Designing a minibinder against an EthD domain-containing protein

The target is an EthD domain-containing protein from Branchiibius.

Target sequence: MHRITVVYEQPTSVDEFEEHYANTHVDLVKSLPGLRRFTTSHPRGLGGEKTPYFVAELWFDDEAALNAALTSPQMAAAGKDAATLPADMTMYLAEVVEQ

Starting binder sequence: SEDERIMQRAIKFARNMIRAMLEIAERNGGSPEALALLAETLRLLVQMIPEVREMVRRRRRRRRRRRRRQ

The two are predicted to dock like this:
Amino acid sequence: MHRITVVYEQPTSVDEFEEHYANTHVDLVKSLPGLRRFTTSHPRGLGGEKTPYFVAELWFDDEAALNAALTSPQMAAAGKDAATLPADMTMYLAEVVEQ
Amino acid sequence: SEDERIMQRAIKFARNMIRAMLEIAERNGGSPEALALLAETLRLLVQMIPEVREMVRRRRRRRRRRRRRQ
Repeated sequence: MHRITVVYEQPTSVDEFEEHYANTHVDLVKSLPGLRRFTTSHPRGLGGEKTPYFVAELWFDDEAALNAALTSPQMAAAGKDAATLPADMTMYLAEVVEQ
Repeated sequence: SEDERIMQRAIKFARNMIRAMLEIAERNGGSPEALALLAETLRLLVQMIPEVREMVRRRRRRRRRRRRRQ
């Protein structure tokens, strides 16, 4: 499987972030072609420092499915909407390997 | 400002997507299929920037109209 991970830092407004993400952003992400799983979490750090506020994980069957999503107009729309969230974000792509 | 942060996040998203596509093309040896995918991604990302700029302009105009009415 291949995964996109989106890490959000502390929002300048938690209420605005949560409301917009739940009411608007989730549906945009769900429209991505080939999306198999979409999960979100509010992580807690074991050391208490440099813990991201919110993490989204988007799962695809293979690299071809990931590439189709990345080049889709739906991805551009989701990225445009994410820019309006009051939190800085970083994205990661990875192949997920079972151990 | 919030308007500037919105533009900066959009530009960062575009830059991250370009980096991802270049890494994928490099791993696949620069095949015609990988280069076509990169070109299409670049086109979509270029189109997104003026759309975000217009969205920011509309948000600014709406704020000014509300203040005038109050």

All structures and binding outcomes here are computed predictions, not measurements.

What happens when the binder takes Glu2Asp and Glu51Arg? Glu2 has no steady target contact, while Glu51, on the second helix, forms a salt bridge with target Lys80. The modelled interface deteriorates sharply, and the starting design remains the parent sequence. No reliable binding pose emerges. Placing a positive charge opposite Lys80 is the likelier cause, though the trial cannot separate the changes.

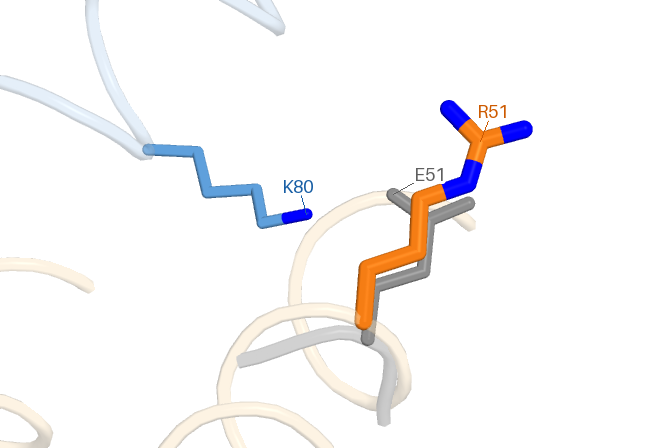
Glu51Arg beside target Lys80, with the old side chain gray, the new one orange and target residues blue. Here and below, any dashes link polar atoms that lie close in one sampled model; the discussion ignores those that don't recur across predictions.

How do Ala25Val and Met55Ile fare? Binder Ala25 makes no lasting target contact, and Met55 rests against target Thr84. The modelled interface improves, and both changes enter the parent sequence. Ile55 reaches Lys80 as well as Thr84, although binder Ile6 loses touch with Ala83. Branched isoleucine may fit well against lysine's hydrocarbon stem, but Val25, still without steady contact, could also contribute.

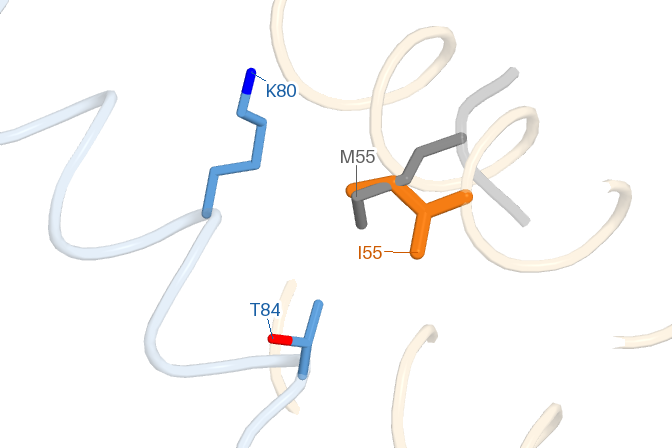
Met55Ile with target Lys80 and Thr84.

What does Arg9Met do? On the binder's first helix, Arg9 hydrogen-bonds to the backbone of target Ala83, Leu85 and Ala87, lies against Ala83, Pro86 and Ala87, and forms a salt bridge with Asp88. The modelled interface deteriorates greatly, so Arg9 stays. Methionine touches Ala83, Asp88 and Met89, but it has neither charge nor a side-chain hydrogen-bond donor, which this loop probably needs.

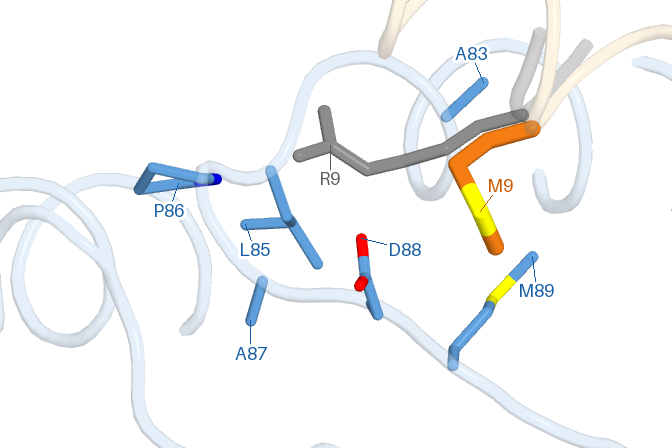
Arg9Met with target Ala83 and the stretch from Leu85 to Met89.

What follows from Lys12Arg with Leu44Lys? Binder Lys12 hydrogen-bonds to the backbone of target Met89, and Leu44 sits against Pro73. The modelled interface deteriorates, and neither change is kept. Arg12 bonds to the Met89 backbone and Thr90, while Lys44 bonds to the Thr71 backbone and touches Thr71, Ser72 and Pro73. These added contacts do not explain the loss.

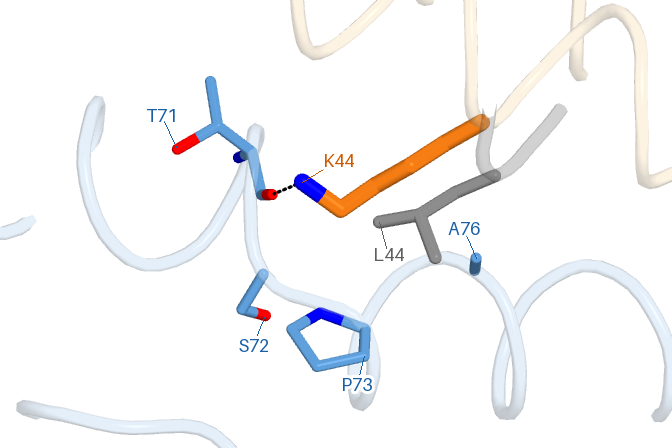
Leu44Lys with target Thr71, Ser72, Pro73 and Ala76.

What about Phe13Lys, Arg27Lys and Leu44Gln together? Binder Phe13 nestles against target Met75, Gly79 and Met91, Arg27 pairs with Glu63, and Leu44 touches Pro73. A large deterioration of the modelled interface rules out the set. The binder has no dependable pose. Putting lysine into the nonpolar site of Phe13 is a plausible cause, though the other changes may share the blame.

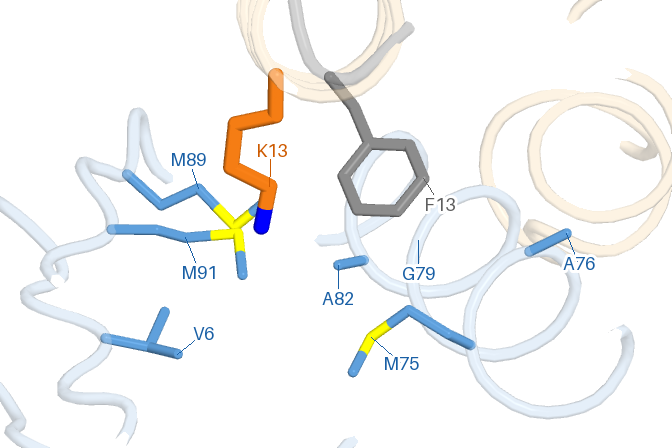
Phe13Lys, overlaid on the parent's pose, near target Met75, Gly79 and Met91.

What does Lys12Arg do alone, at the binder position that bonds to the backbone of target Met89? The modelled interface is essentially unchanged, and Lys12 is retained. Arg12 only brushes Met89, suggesting that the hydrogen bond is dispensable. This also points to Leu44Lys as the costly part of the earlier pair, perhaps because it brings a charge against Pro73.

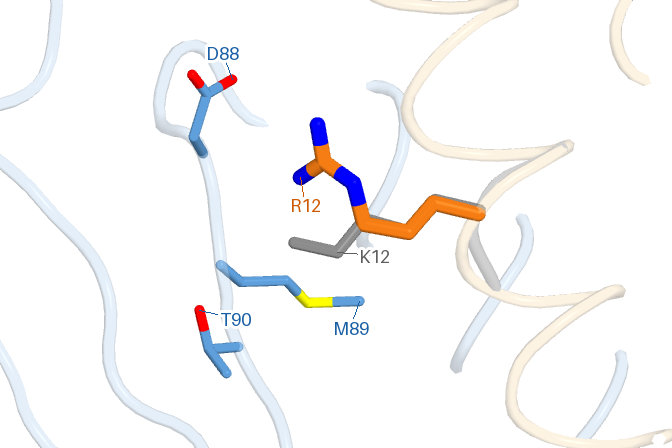
Lys12Arg with target Asp88, Met89 and Thr90.

How does the binder respond to Gln8Arg, Ile24Arg and Leu37Ser? Gln8 has no stable target contact, Ile24 leans on target Asn67, and Leu37 on Thr71. The modelled interface improves, and all three join the parent sequence. Arg8 has no steady partner, Arg24 still meets Asn67, Ser37 grazes Thr71, and binder Ile6 regains Ala83. Polar side chains may suit the surface around Asn67 and Thr71, but no single change can be credited.

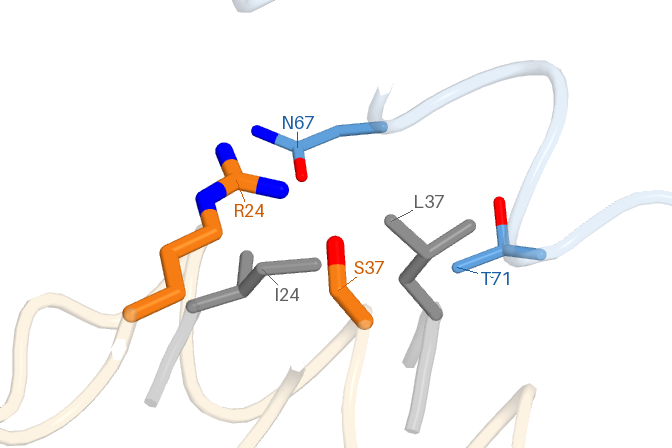
Ile24Arg and Leu37Ser with target Asn67 and Thr71.

What comes of Glu40Gln, where the binder's glutamate only skims target Thr71? The modelled interface holds about level, and the parent sequence keeps Glu40. Glutamine settles more closely against Thr71, but neither that contact nor the lost charge seems to matter much.

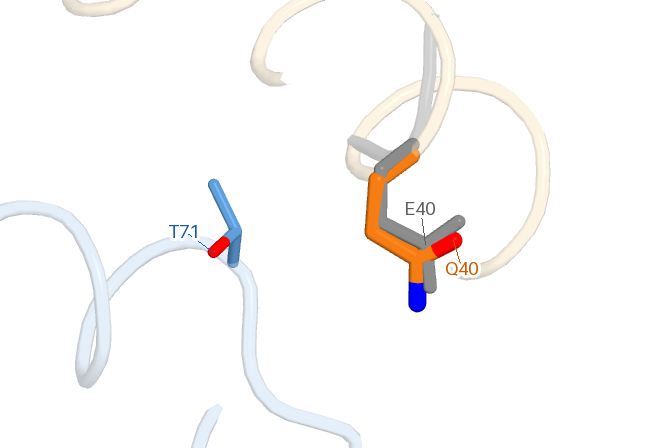
Glu40Gln with target Thr71.

What is the effect of Leu44Tyr plus Met48Asp? Binder Leu44 now covers target Ser72 and Pro73, and Met48 lies along Lys80. The modelled interface deteriorates severely, and the pair is dropped. No trustworthy pose is found. Aspartate could in principle attract Lys80, but it may be too short and polar to replace methionine, and tyrosine may crowd its own site.

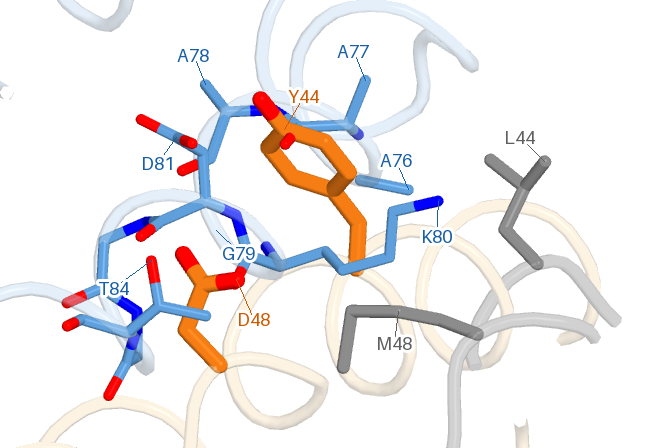
Leu44Tyr and Met48Asp, overlaid on the parent's pose, with target Ala76 through Thr84.

What if the binder takes Arg9Tyr, Phe13Trp and Asn16Tyr? Arg9 grips the target loop leading to Asp88, Phe13 contacts Met75, Gly79 and Met91, and Asn16 lightly touches Met91. Here the modelled interface deteriorates greatly, leaving the parent sequence as it was. The pose becomes uncertain. Losing arginine's polar bonds could be enough, although the larger rings at 13 and 16 may also fit poorly.

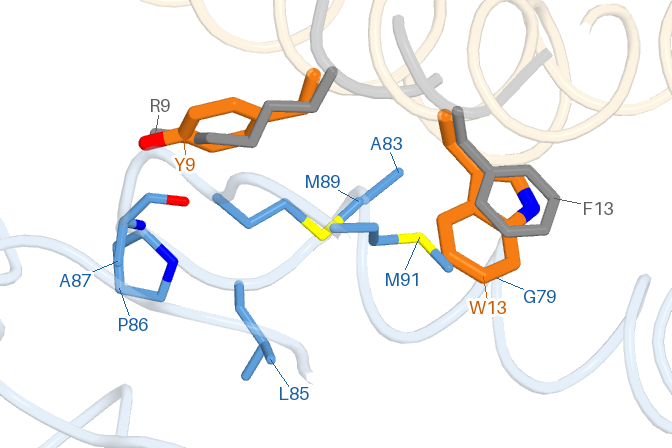
Arg9Tyr and Phe13Trp near target Gly79, Ala83, Pro86, Met89 and Met91.

And Arg9Tyr with Glu40Ile and Leu44Phe? Binder Arg9 holds that same loop, Glu40 skims target Thr71, and Leu44 meets Ser72 and Pro73. The modelled interface deteriorates steeply, and none is adopted. Again there is no credible pose. The shared loss of Arg9 is the natural suspect, though tyrosine is never tested there alone.

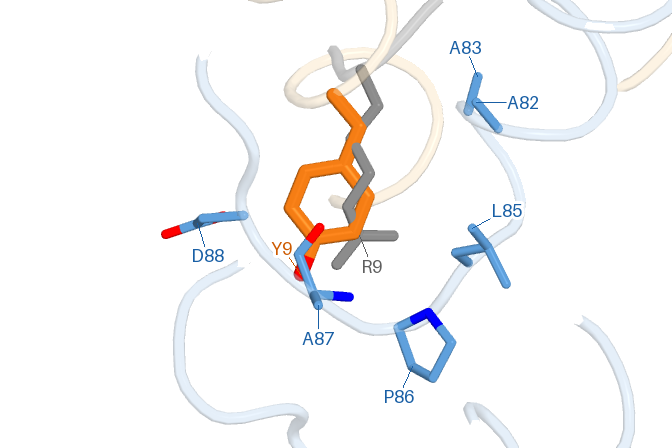
Arg9Tyr with target Ala82, Ala83 and Leu85 through Asp88.

Where do Phe13Leu and Ile55Lys lead? Binder Phe13 sits among target Met75, Gly79 and Met91, and Ile55 against Lys80 and Thr84. The pair is discarded, as the modelled interface deteriorates drastically. With no settled pose to inspect, either change could be responsible: leucine may underfill the ring's space, and Lys55 may repel Lys80.

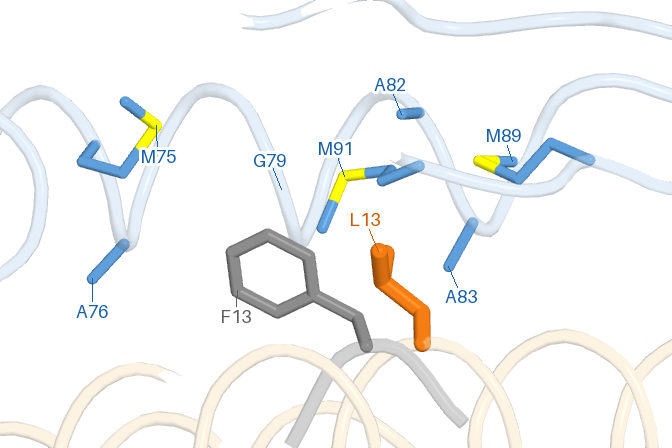
Phe13Leu near target Met75, Gly79, Met89 and Met91.

What does Met48Tyr do where the binder's methionine lies along target Lys80? The modelled interface deteriorates, so methionine remains. Tyr48 touches Gly79 and Lys80, and binder Arg8 gains a salt bridge with Asp88, but Leu44 loses Ser72 and Ile55 loses Thr84. The rigid ring probably unseats its neighbours along the second helix.

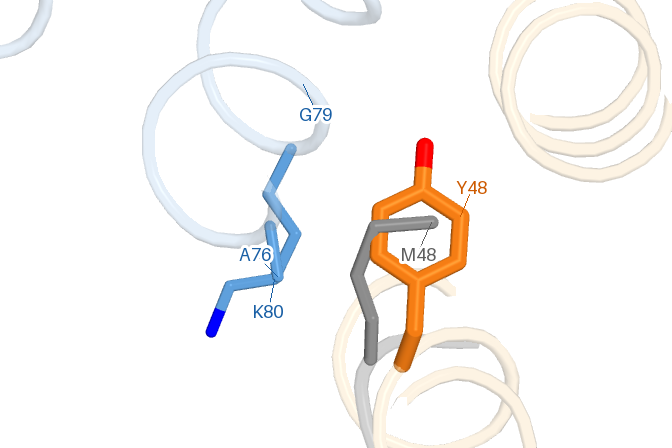
Met48Tyr with target Ala76, Gly79 and Lys80.

How does Met21Gln turn out, given that binder Met21 rests on target Leu70 and Thr71? The modelled interface improves, and Gln21 becomes part of the parent sequence. Glutamine trades that packing for a hydrogen bond to Asn67, while binder Arg24 gains a salt bridge with Glu63. This end of the target helix appears to reward matched polar partners.

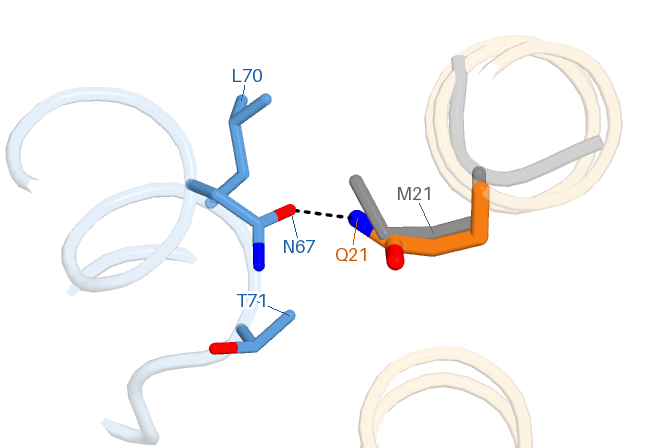
Met21Gln with target Asn67, Leu70 and Thr71.

What results from Met48Arg, again replacing the binder methionine against target Lys80? The modelled interface deteriorates heavily, and the change is rejected. Arg48 only glances off Pro73, Ala76, Ala77 and Lys80. Binder Val52 and Ile55 both lose Lys80, and the Arg24 bridge to Glu63 disappears. Poorer packing, compounded by repulsion from Lys80, is the likely reason.

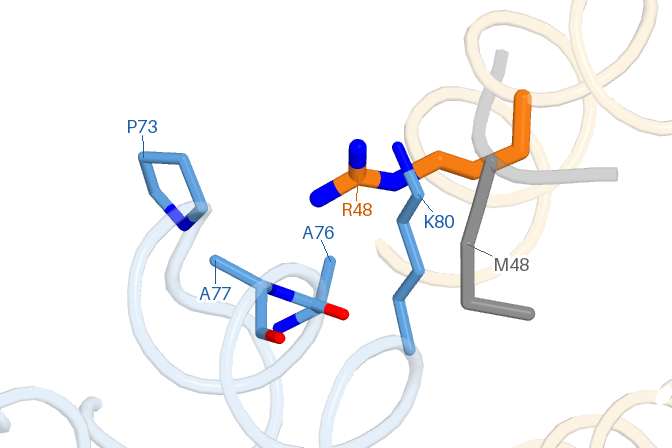
Met48Arg with target Pro73, Ala76, Ala77 and Lys80.

What happens with Ala10Leu, where the binder's alanine just reaches target Ala83? The modelled interface deteriorates, and Ala10 stays. Leucine presses on Lys80 and Ala83, and binder Phe13 picks up Ala76, but Ile6 loses Ala83 and Thr84, and Val52 loses Lys80. The extra bulk seems to prop the surfaces apart.

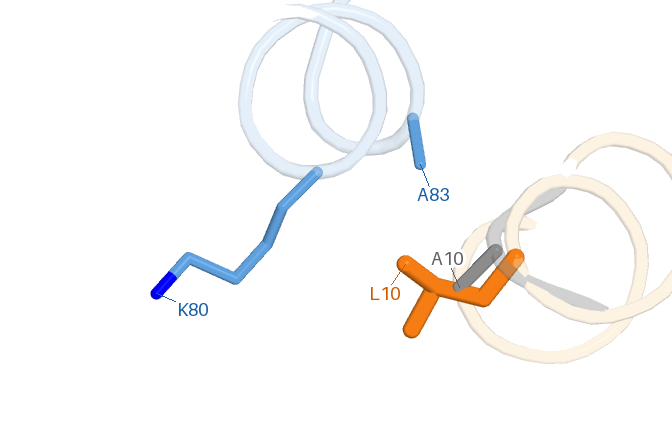
Ala10Leu with target Lys80 and Ala83.

How do Glu2Gln, Asn16Lys and Leu44Lys behave together? Binder Glu2 brushes target Thr12, Leu85 and Pro86, Asn16 brushes Met91, and Leu44 covers Ser72 and Pro73. The modelled interface deteriorates by a wide margin, so the parent sequence stands. Gln2 and Lys16 make only faint contacts. Lys44 again bonds to the Thr71 backbone, while binder Arg24 loses Glu63 and Ile55 loses Thr84. Lys44 may shift the binder unfavorably, though its share is uncertain.

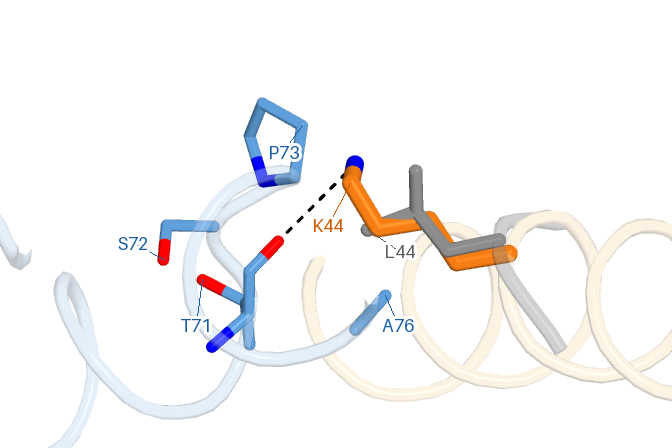
Leu44Lys with target Thr71, Ser72, Pro73 and Ala76.

What does Arg9Asp do to the binder position that bonds to the target's loop backbone and Asp88? The modelled interface deteriorates strongly, and Arg9 is kept. Asp9 touches Ala83 and Met89 but puts a negative charge near Asp88. Binder Arg5 takes over backbone bonds to Ala83 and Leu85, apparently without making up the loss. As with methionine, the site seems to miss arginine's charge and hydrogen-bond donors.

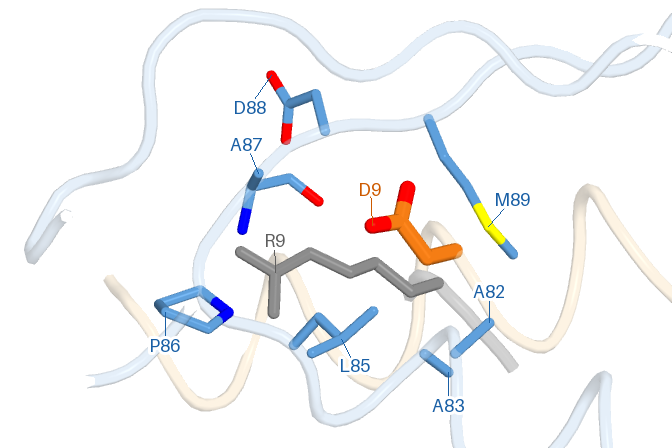
Arg9Asp with target Ala82, Ala83 and Leu85 through Met89.

The best design carries Gln8Arg, Met21Gln, Ile24Arg, Ala25Val, Leu37Ser and Met55Ile. Its modelled interface is confidently predicted and greatly improved over the start.

Final binder sequence: SEDERIMRRAIKFARNMIRAQLERVERNGGSPEALASLAETLRLLVQMIPEVREIVRRRRRRRRRRRRRQ

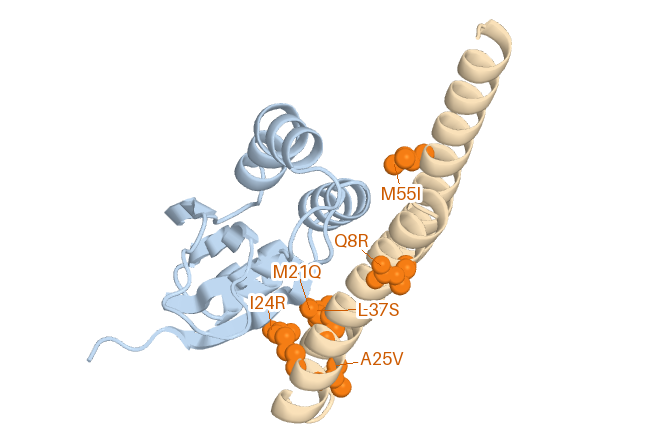
The final complex, with the target pale blue, the binder pale orange and changed side chains as orange spheres.

The predictions favor arginine at binder position 9, bonding to the target's loop backbone and Asp88, with nonpolar Ile6 against Ala83 and Thr84 and a small residue at 10. Position 12, beside Met89 and Thr90, accepts lysine or arginine. Binder Phe13 and Met17 cover the nonpolar patch formed by target Leu70, Met75, Gly79 and Met91, though Phe13 is only ever replaced alongside other changes.

Around target Glu63 and Asn67, the predictions favor polar partners: binder Gln21 and Ser37 hydrogen-bond to Asn67, and Arg24 and Arg27 pair with Glu63. On the second helix they favor Leu44 against target Ser72 and Pro73, and nonpolar Met48, Val52 and Ile55 along Lys80, with Glu51 answering its charge. They argue against replacing Arg9, adding positive charge near Lys80 or at 44, and adding bulk at 10 or 48, even where the new side chain gains contacts of its own.